# Reading a minibinder interface with pyridoxine/pyridoxamine 5'-phosphate oxidase

The target, pyridoxine/pyridoxamine 5'-phosphate oxidase from Actinomycetes: MGVELSEAVRALIDGRNYAALATINADGGPQTSAMWVGRDGDDLLFSTVAGRSKERNMRRDPRVSVTIMDREDPERYTEIRGRASITPDPERSLDNELSHKYDGRDAGPDAPGAERVIVRVVAERVTGHVR

The starting minibinder, 88 residues long: SKKEEAKELIEEIEKLLKGEKKLSKKELAKEAKKILKKIIKFYEKYEDDEDFYEQARVAKSFLGEGGDDEVKIALFILAVAALVLKNV

Computed backbone of the complex, before any changes:
């Protein structure tokens, strides 16, 4: 059951701000990486490839934490805790959308055999200075 | 080796973040971007690890325009990169 995001939080996600996505490794330790982030309603969207460590982590244990700082004013930050679900993106539509948002162009080709997926994070708790 | 290269990059990041060098805001931004460029080369050298391919794309998209306010975000990106490198 997800929570509604405020307009301020939605604006942080929609801007060209970089997210830190934390996932849970098999040994229970965290894995954190910098990610491009998108939004669909009150859900956060990330693009990755099936079989990568973060994708395997989220399939095993869907709990995630996402931190986003306003790049214009990093004191304005949010942390979103939630659960990830993963669906195929065979047309790579999300990857291209995010590449346009952050890099100004469509994404280049993935490696042969790569299977793009959409990670959808449903927010369960929002903390930080922007809530 | 990959592990030793990662360890050296982590040490550079940590020294910068600890502020052991007394740097102006402009100098700090320059040093952060210099380290980030080294990190991108590391990611590209080992991009057969597909996690590093994505990390290079994200880091490159950050490099570019900006004034003094990008210093804080550059340091944030470097701090996350250190966490990535610790998993090597």
């Amino acid at each position: 059951m997800g929570v509604e995001l405020s307009e301020a939080v939605r604006a942080l996600i929609d801007g060209r701000n970089y997210a830190a996505l934390a996932t849970i490794n098999a040994d229970g330790g965290p894995q954190t990486s910098a990610m491009w982030v998108g939004r669909d309603g009150d859900d956060l969207l990330f693009s990755t490839v099936a079989g990568r460590s973060k994708e395997r982590n989220m399939r095993r244990d869907p709990r995630v934490s996402v931190t986003i700082m306003d790049r214009e004013d990093p004191e304005r930050y949010t942390e979103i805790r939630g659960r990830a679900s993963i669906t195929p993106d065979p047309e790579r539509s999300l990857d291209n959308e995010l590449s346009h948002k952050y890099d100004g162009r469509d994404a280049g080709p993935d490696a042969p055999g790569a299977e793009r997926v959409i990670v959808r994070v449903v927010a369960e708790r929002v903390t930080g200075h922007v809530r | 080796s990959k592990k030793e290269e990662a360890k050296e990059l982590i040490e550079e990041i940590e020294k910068l973040l600890k502020g052991e060098k007394k740097l102006s805001k402009k100098e700090l931004a320059k040093e952060a971007k210099k380290i980030l460029k080294k990190i991108i080369k590391f990611y590209e050298k080992y991009e057969d690890d597909e996690d590093f391919y994505e990390q290079a794309r994200v880091a490159k998209s950050f490099l570019g325009e900006g004034g003094d306010d990008e210093v804080k975000i550059a340091l944030f990106i470097l701090a996350v990169a250190a966490l990535v490198l610790k998993n090597v």

The site spans the target's strand residues A20, T32 to M35 and M69, flanked by loops carrying Y18, W36, R52, R71 and P74. The binder meets it with helix 3, helix 4 and neighboring loops. All structures and binding effects here are computed, and none is measured.

## F62E

Can glutamate stand in for the binder's F62, in helix 3? F62E ranks far lower than the starting design. Phenylalanine rests against the target's Y18 and hydrogen-bonds to it through the backbone, while the candidate has no reliable pose. A charge probably suits this aromatic contact poorly.

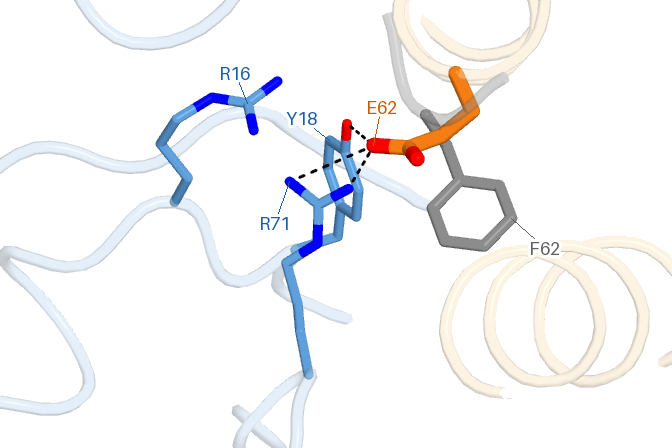
F62E near the target's R16, Y18 and R71, with the old side chain gray, the new one orange and target residues blue. Throughout, dashed lines are the polar contacts of just the one model drawn; the discussion ignores those that don't recur across predictions.

## N87Q

What does a longer amide do at the binder's position 87, in helix 4? N87Q is predicted to be harmless, but no improvement. Asparagine only grazes the target's N25 and Q31, whereas glutamine hydrogen-bonds to Q31. An exposed bond may simply replace one with water. The starting design stays the current lead.

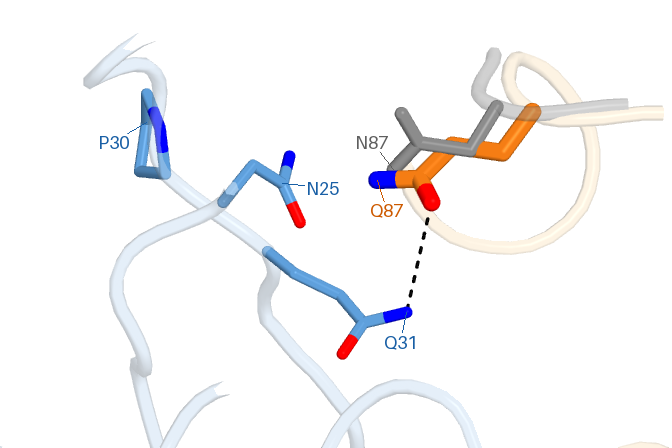
N87Q beside the target's N25, P30 and Q31.

## E50H

How does histidine fare at the binder's loop position 50? E50H ranks about level and is not kept. Glutamate lies against the target's R52 and makes a backbone hydrogen bond to it, while histidine finds no lasting partner. The binder's E54 loses its salt bridge to R52, but its D51 now leans on that arginine, perhaps compensating.

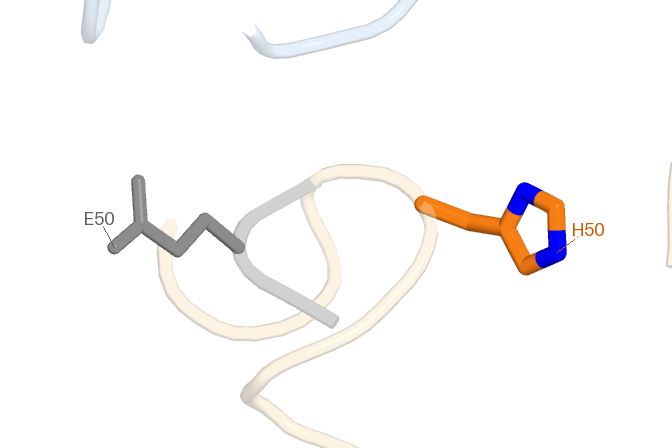
E50H, with the old binder laid onto the new pose and no target residue close enough to draw.

## V58Y/S61N

What happens when two helix 3 residues grow together? V58Y/S61N is computed to be strongly unfavorable. The binder's V58 sits among the target's Y18, A34, M35 and W36, and its S61 hydrogen-bonds to Y18 and W36. The candidate yields no trustworthy pose. Crowding is plausible, though neither replacement can be singled out.

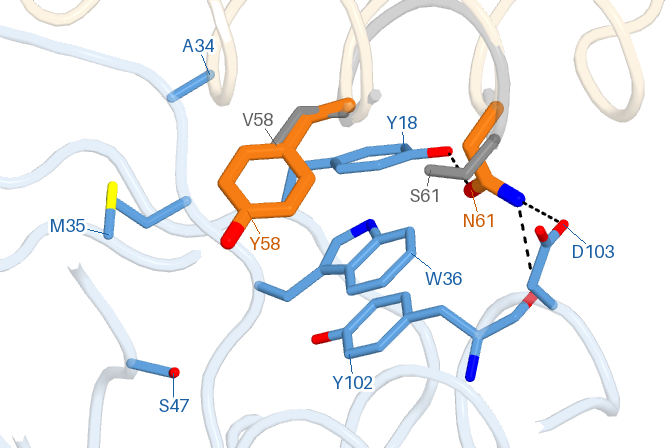
V58Y/S61N among the target's Y18, A34, M35, W36 and Y102.

## K72F

And an aromatic ring for the binder's K72, in helix 4? K72F ranks higher and becomes the current lead. Both side chains touch the target's P74, but a flat ring may cover proline better than flexible lysine does. Elsewhere, the binder's E65 gains a salt bridge to the target's R71, while its I73 and V80 lose contact with P74 and T32, respectively.

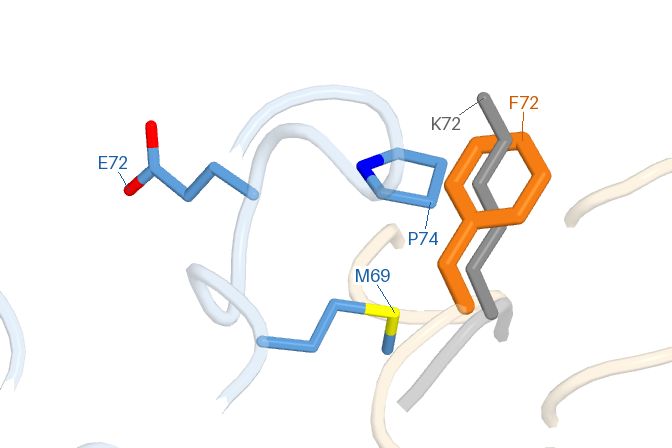
K72F beside the target's M69, E72 and P74.

## V58T

Does it matter if a methyl of the binder's V58 becomes a hydroxyl? V58T is predicted to be harmful. Threonine keeps valine's contacts with the target's Y18, A34 and W36 and adds a hydrogen bond to the A34 backbone, but the binder's Q55 loses its own bond to that backbone. Burying a polar group may cost more than it returns.

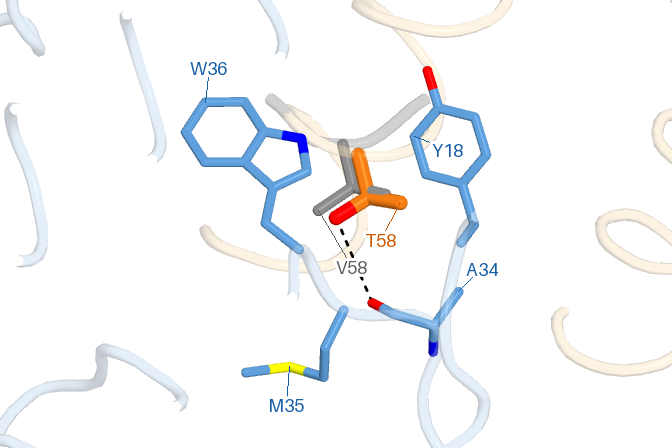
V58T among the target's Y18, A34, M35 and W36.

## F72T/V84L

What if helix 4 takes a smaller residue at 72 and a larger one at 84? F72T/V84L ranks below the current lead. Threonine still meets the target's P74, while leucine touches Q31 in place of S33. The binder's V58 loses its contact with W36, and its S61 no longer hydrogen-bonds there. Either replacement could be responsible.

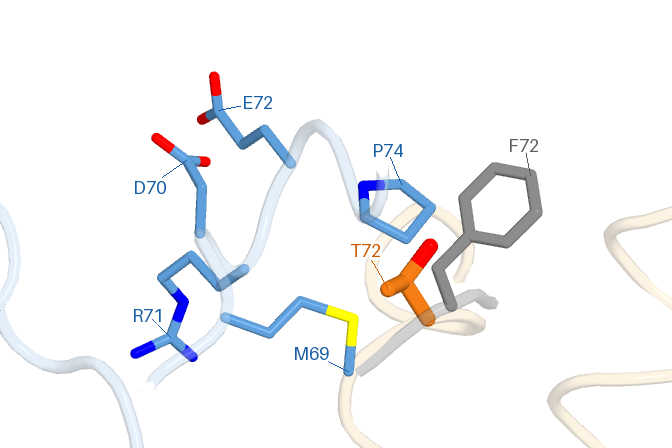
F72T beside the target's M69, R71, E72 and P74.

## R57Q

How about a neutral side chain for the binder's R57, in helix 3? R57Q is computed to be unfavorable. Glutamine still lies against the target's W36 and removes a like charge near R116, but gives up the salt bridge to D95. The binder's E54 also loses its bridge to R116. These charge pairs seem to outweigh the repulsion.

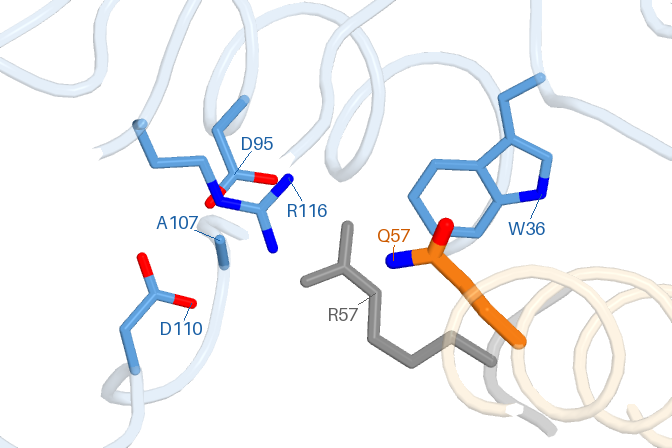
R57Q near the target's W36, D95, D110 and R116.

## I73M

What comes of an unbranched side chain at position 73 of helix 4? I73M is predicted to be helpful and joins K72F in the current lead. Isoleucine touches the target's Y18 and R71, and methionine keeps both while reaching M69. Its length and flexibility probably fill this nonpolar patch more fully.

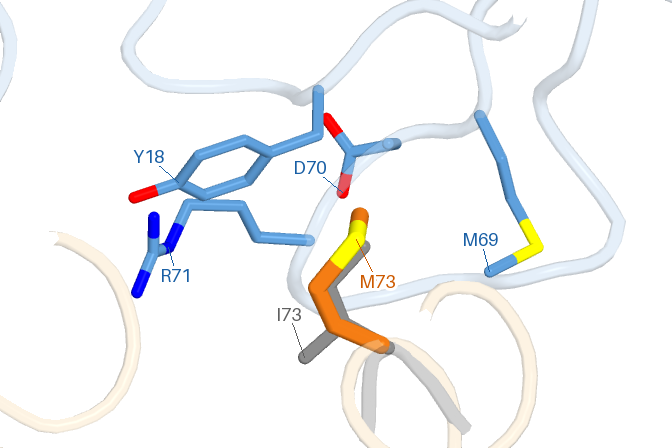
I73M among the target's Y18, M69, D70 and R71.

## V58T

With M73 in place, how does threonine do at the binder's position 58? V58T again ranks lower. It retains the target's Y18, A34 and W36 as neighbors and bonds to the A34 backbone, while the binder's V84 leaves S33. The repeated result suggests a preference for a nonpolar side chain here.

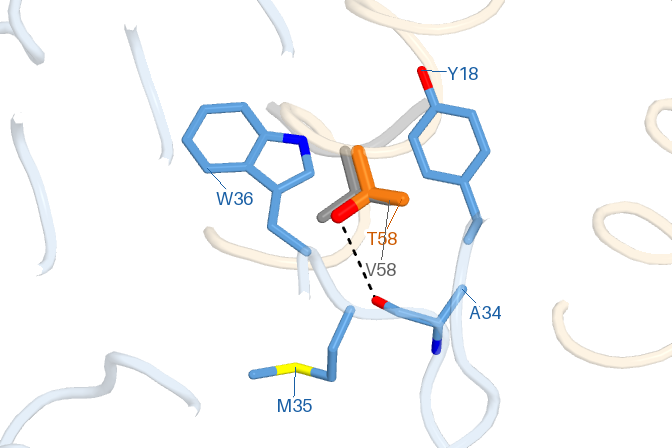
V58T surrounded by the target's Y18, A34, M35 and W36.

## N87R

What about arginine at the binder's position 87? N87R leaves the ranking essentially unchanged and is not carried forward. Where asparagine just brushes the target's Q31, arginine lies along it and hydrogen-bonds to the T32 backbone. As with glutamine, extra contact at this edge appears to count for little.

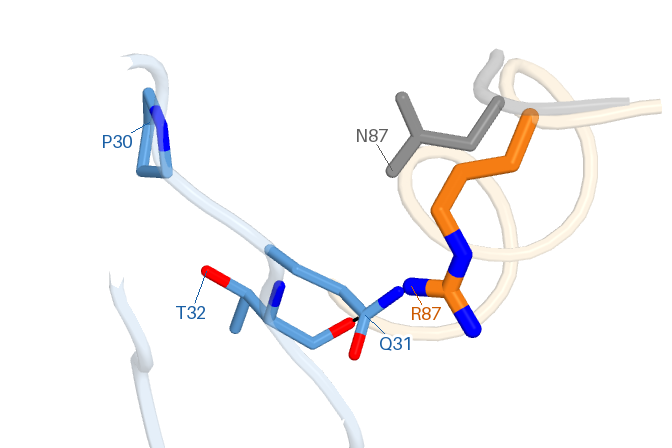
N87R beside the target's P30, Q31 and T32.

## F76M

Can methionine take over from the binder's F76, in helix 4? F76M is predicted to be very harmful. The ring sits on the target's A20 and M69, whereas methionine touches Y18 instead, and the binder's M73 loses M69 too. A broad ring may be what holds this nonpolar cluster together.

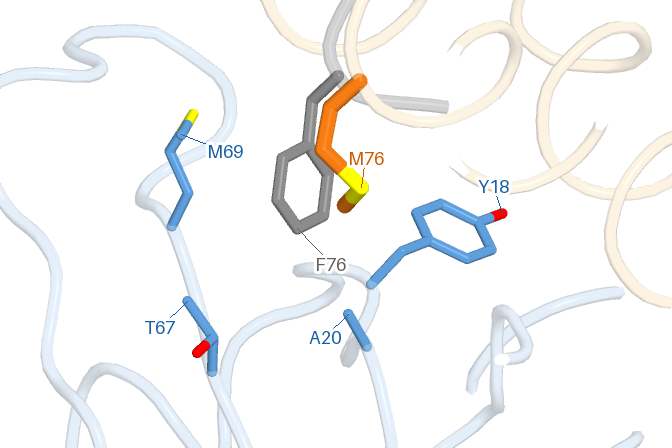
F76M near the target's Y18, A20, T67 and M69.

## V58E

How does a charge fare at the binder's position 58? V58E ranks far below the current lead. Valine nestles among the target's Y18, A34 and W36, but with glutamate no dependable pose emerges. A carboxylate there would likely shed water without finding a countercharge.

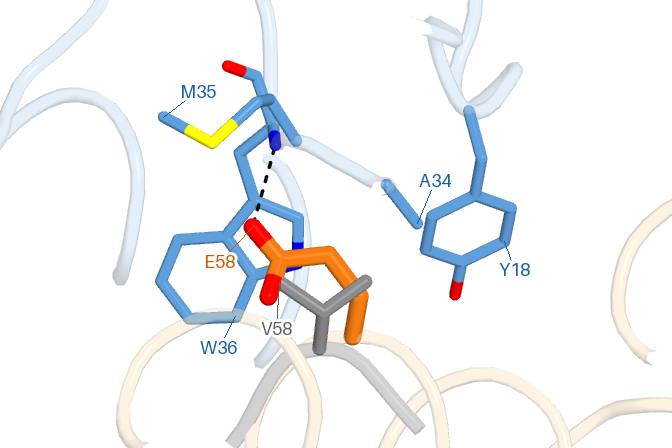
V58E with the target's Y18, A34, M35 and W36.

## V58T/D69G

What if threonine at 58 comes with glycine at the binder's loop position 69? V58T/D69G is computed to be unfavorable. Threonine touches the target's Y18, A34 and M35, no longer W36, and neither residue at 69 contacts the target consistently. Since V58T alone also ranks lower, it could account for the result.

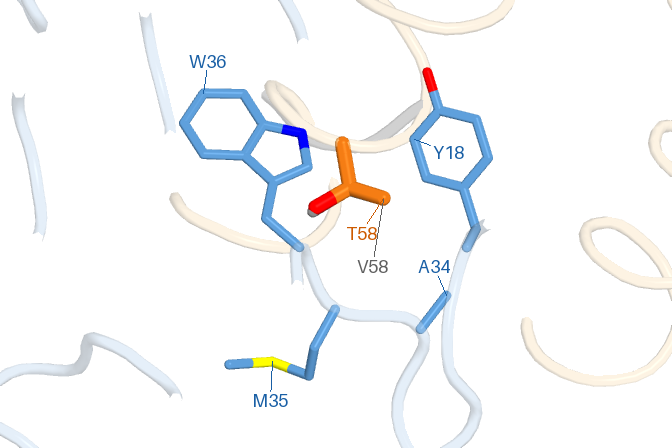
V58T against the target's Y18, A34, M35 and W36.

## F62L

Is leucine a substitute for the binder's F62? F62L ranks lower. It preserves both the packing and the backbone hydrogen bond with the target's Y18, so those contacts alone do not explain the drop. A ring may cover tyrosine better, and leucine, being nonpolar, plausibly costs less than glutamate does.

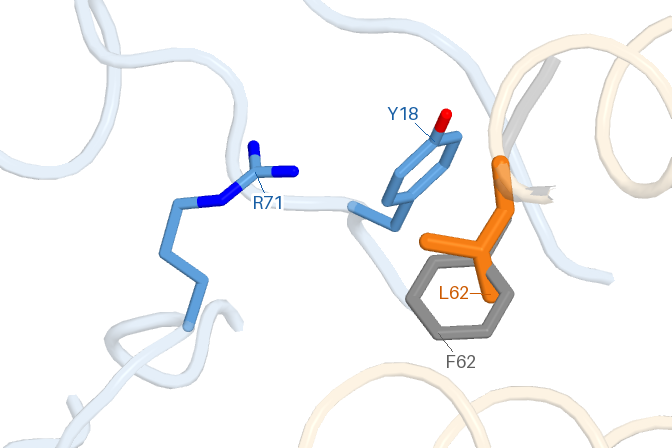
F62L beside the target's Y18 and R71.

## E50D/E65S

What follows from shortening two binder glutamates, at loop position 50 and in helix 3? E50D/E65S ranks higher, and both replacements enter the current lead. Aspartate keeps the hydrogen bonds that E50 by now makes to the target's S53, gives up a salt bridge to R56, and adds packing and a backbone bond with R52. E65 has no stable partner at this stage, whereas serine hydrogen-bonds to the target's R71. Shorter side chains may be easier to hold in place, but the credit cannot be divided.

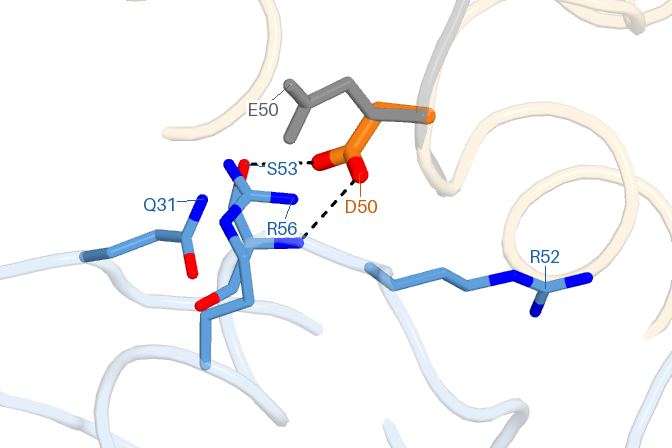
E50D near the target's Q31, R52, S53 and R56.

## S61M

What does methionine do in place of the binder's S61? S61M is computed to be highly unfavorable. Serine hydrogen-bonds to the target's Y18 and W36 and fits against Y102 and D103. Methionine touches W36 and D103 but loses those bonds, and the binder's V58 parts from W36. The spot seems to need a small hydroxyl-bearing residue.

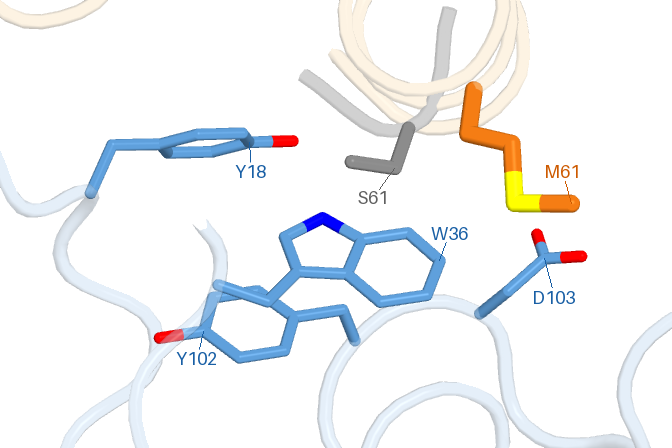
S61M among the target's Y18, W36, Y102 and D103.

## F76V

How does a compact, branched residue do at the binder's position 76? F76V ranks much lower. Valine keeps the target's M69 but loses A20, and the binder's M73 loses Y18. Like methionine, it apparently cannot span the surface that phenylalanine covers.

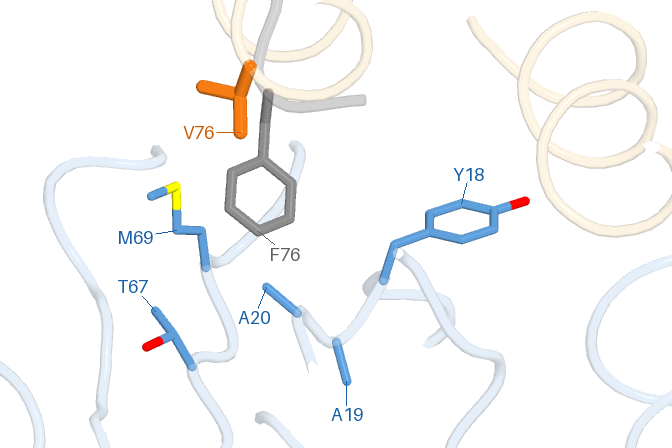
F76V near the target's Y18, A19, A20, T67 and M69.

## D51H/F76L

And leucine at 76, with histidine at the binder's loop position 51? D51H/F76L is predicted to be severely harmful. Histidine exchanges aspartate's salt bridges with the target's R52 and K54 for a hydrogen bond to Q31. Leucine touches M69 but misses A20, echoing valine, though either replacement may contribute to the fall.

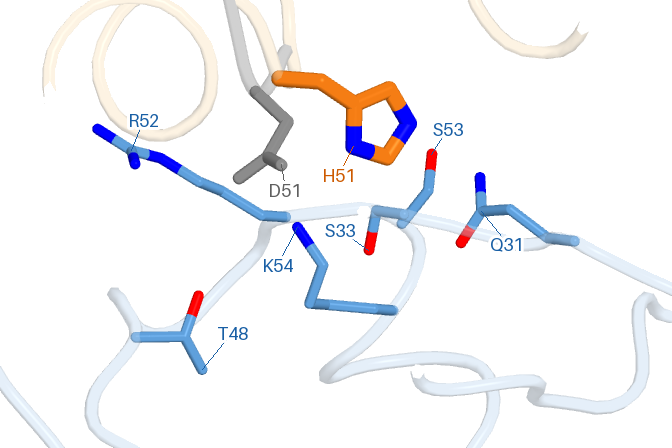
D51H near the target's Q31, R52, S53 and K54.

## What this target wants from a binder

The best design carries E50D/E65S/K72F/I73M and ranks far above the start, with a confidently predicted interface: SKKEEAKELIEEIEKLLKGEKKLSKKELAKEAKKILKKIIKFYEKYEDDDDFYEQARVAKSFLGSGGDDEVFMALFILAVAALVLKNV

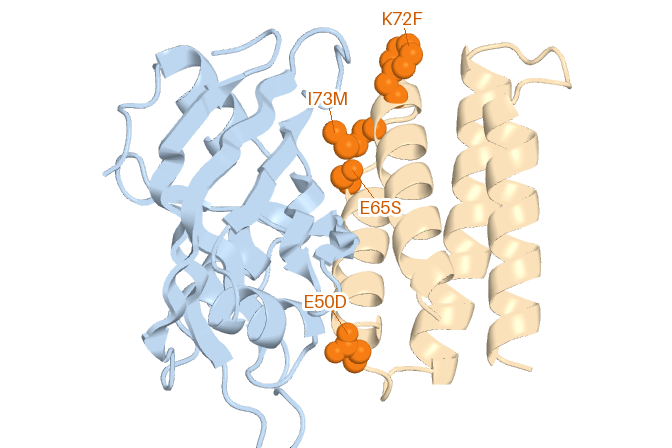
The whole final complex, with the target pale blue, the binder pale orange and side chains that differ from the start as orange spheres.

The predictions favor a closely fitted nonpolar center. On the binder, that means valine at 58 among the target's Y18, A34 and W36, phenylalanine at 62 against Y18, and phenylalanine at 76 across A20 and M69. Beside them, phenylalanine at 72 covers the target's P74 and methionine at 73 reaches M69.

Among the binder's polar residues, they favor a small serine at 61, bonded to the target's Y18 and W36, and arginine at 57, paired with D95. An acidic loop faces the target's R52 to K54, although D50 is supported only together with S65, and D51 is never changed alone.

They disfavor polarity or charge at binder position 58, bulk at 61, and loss of the rings at 62 and 76. Added hydrogen bonds from position 87 bring no predicted gain.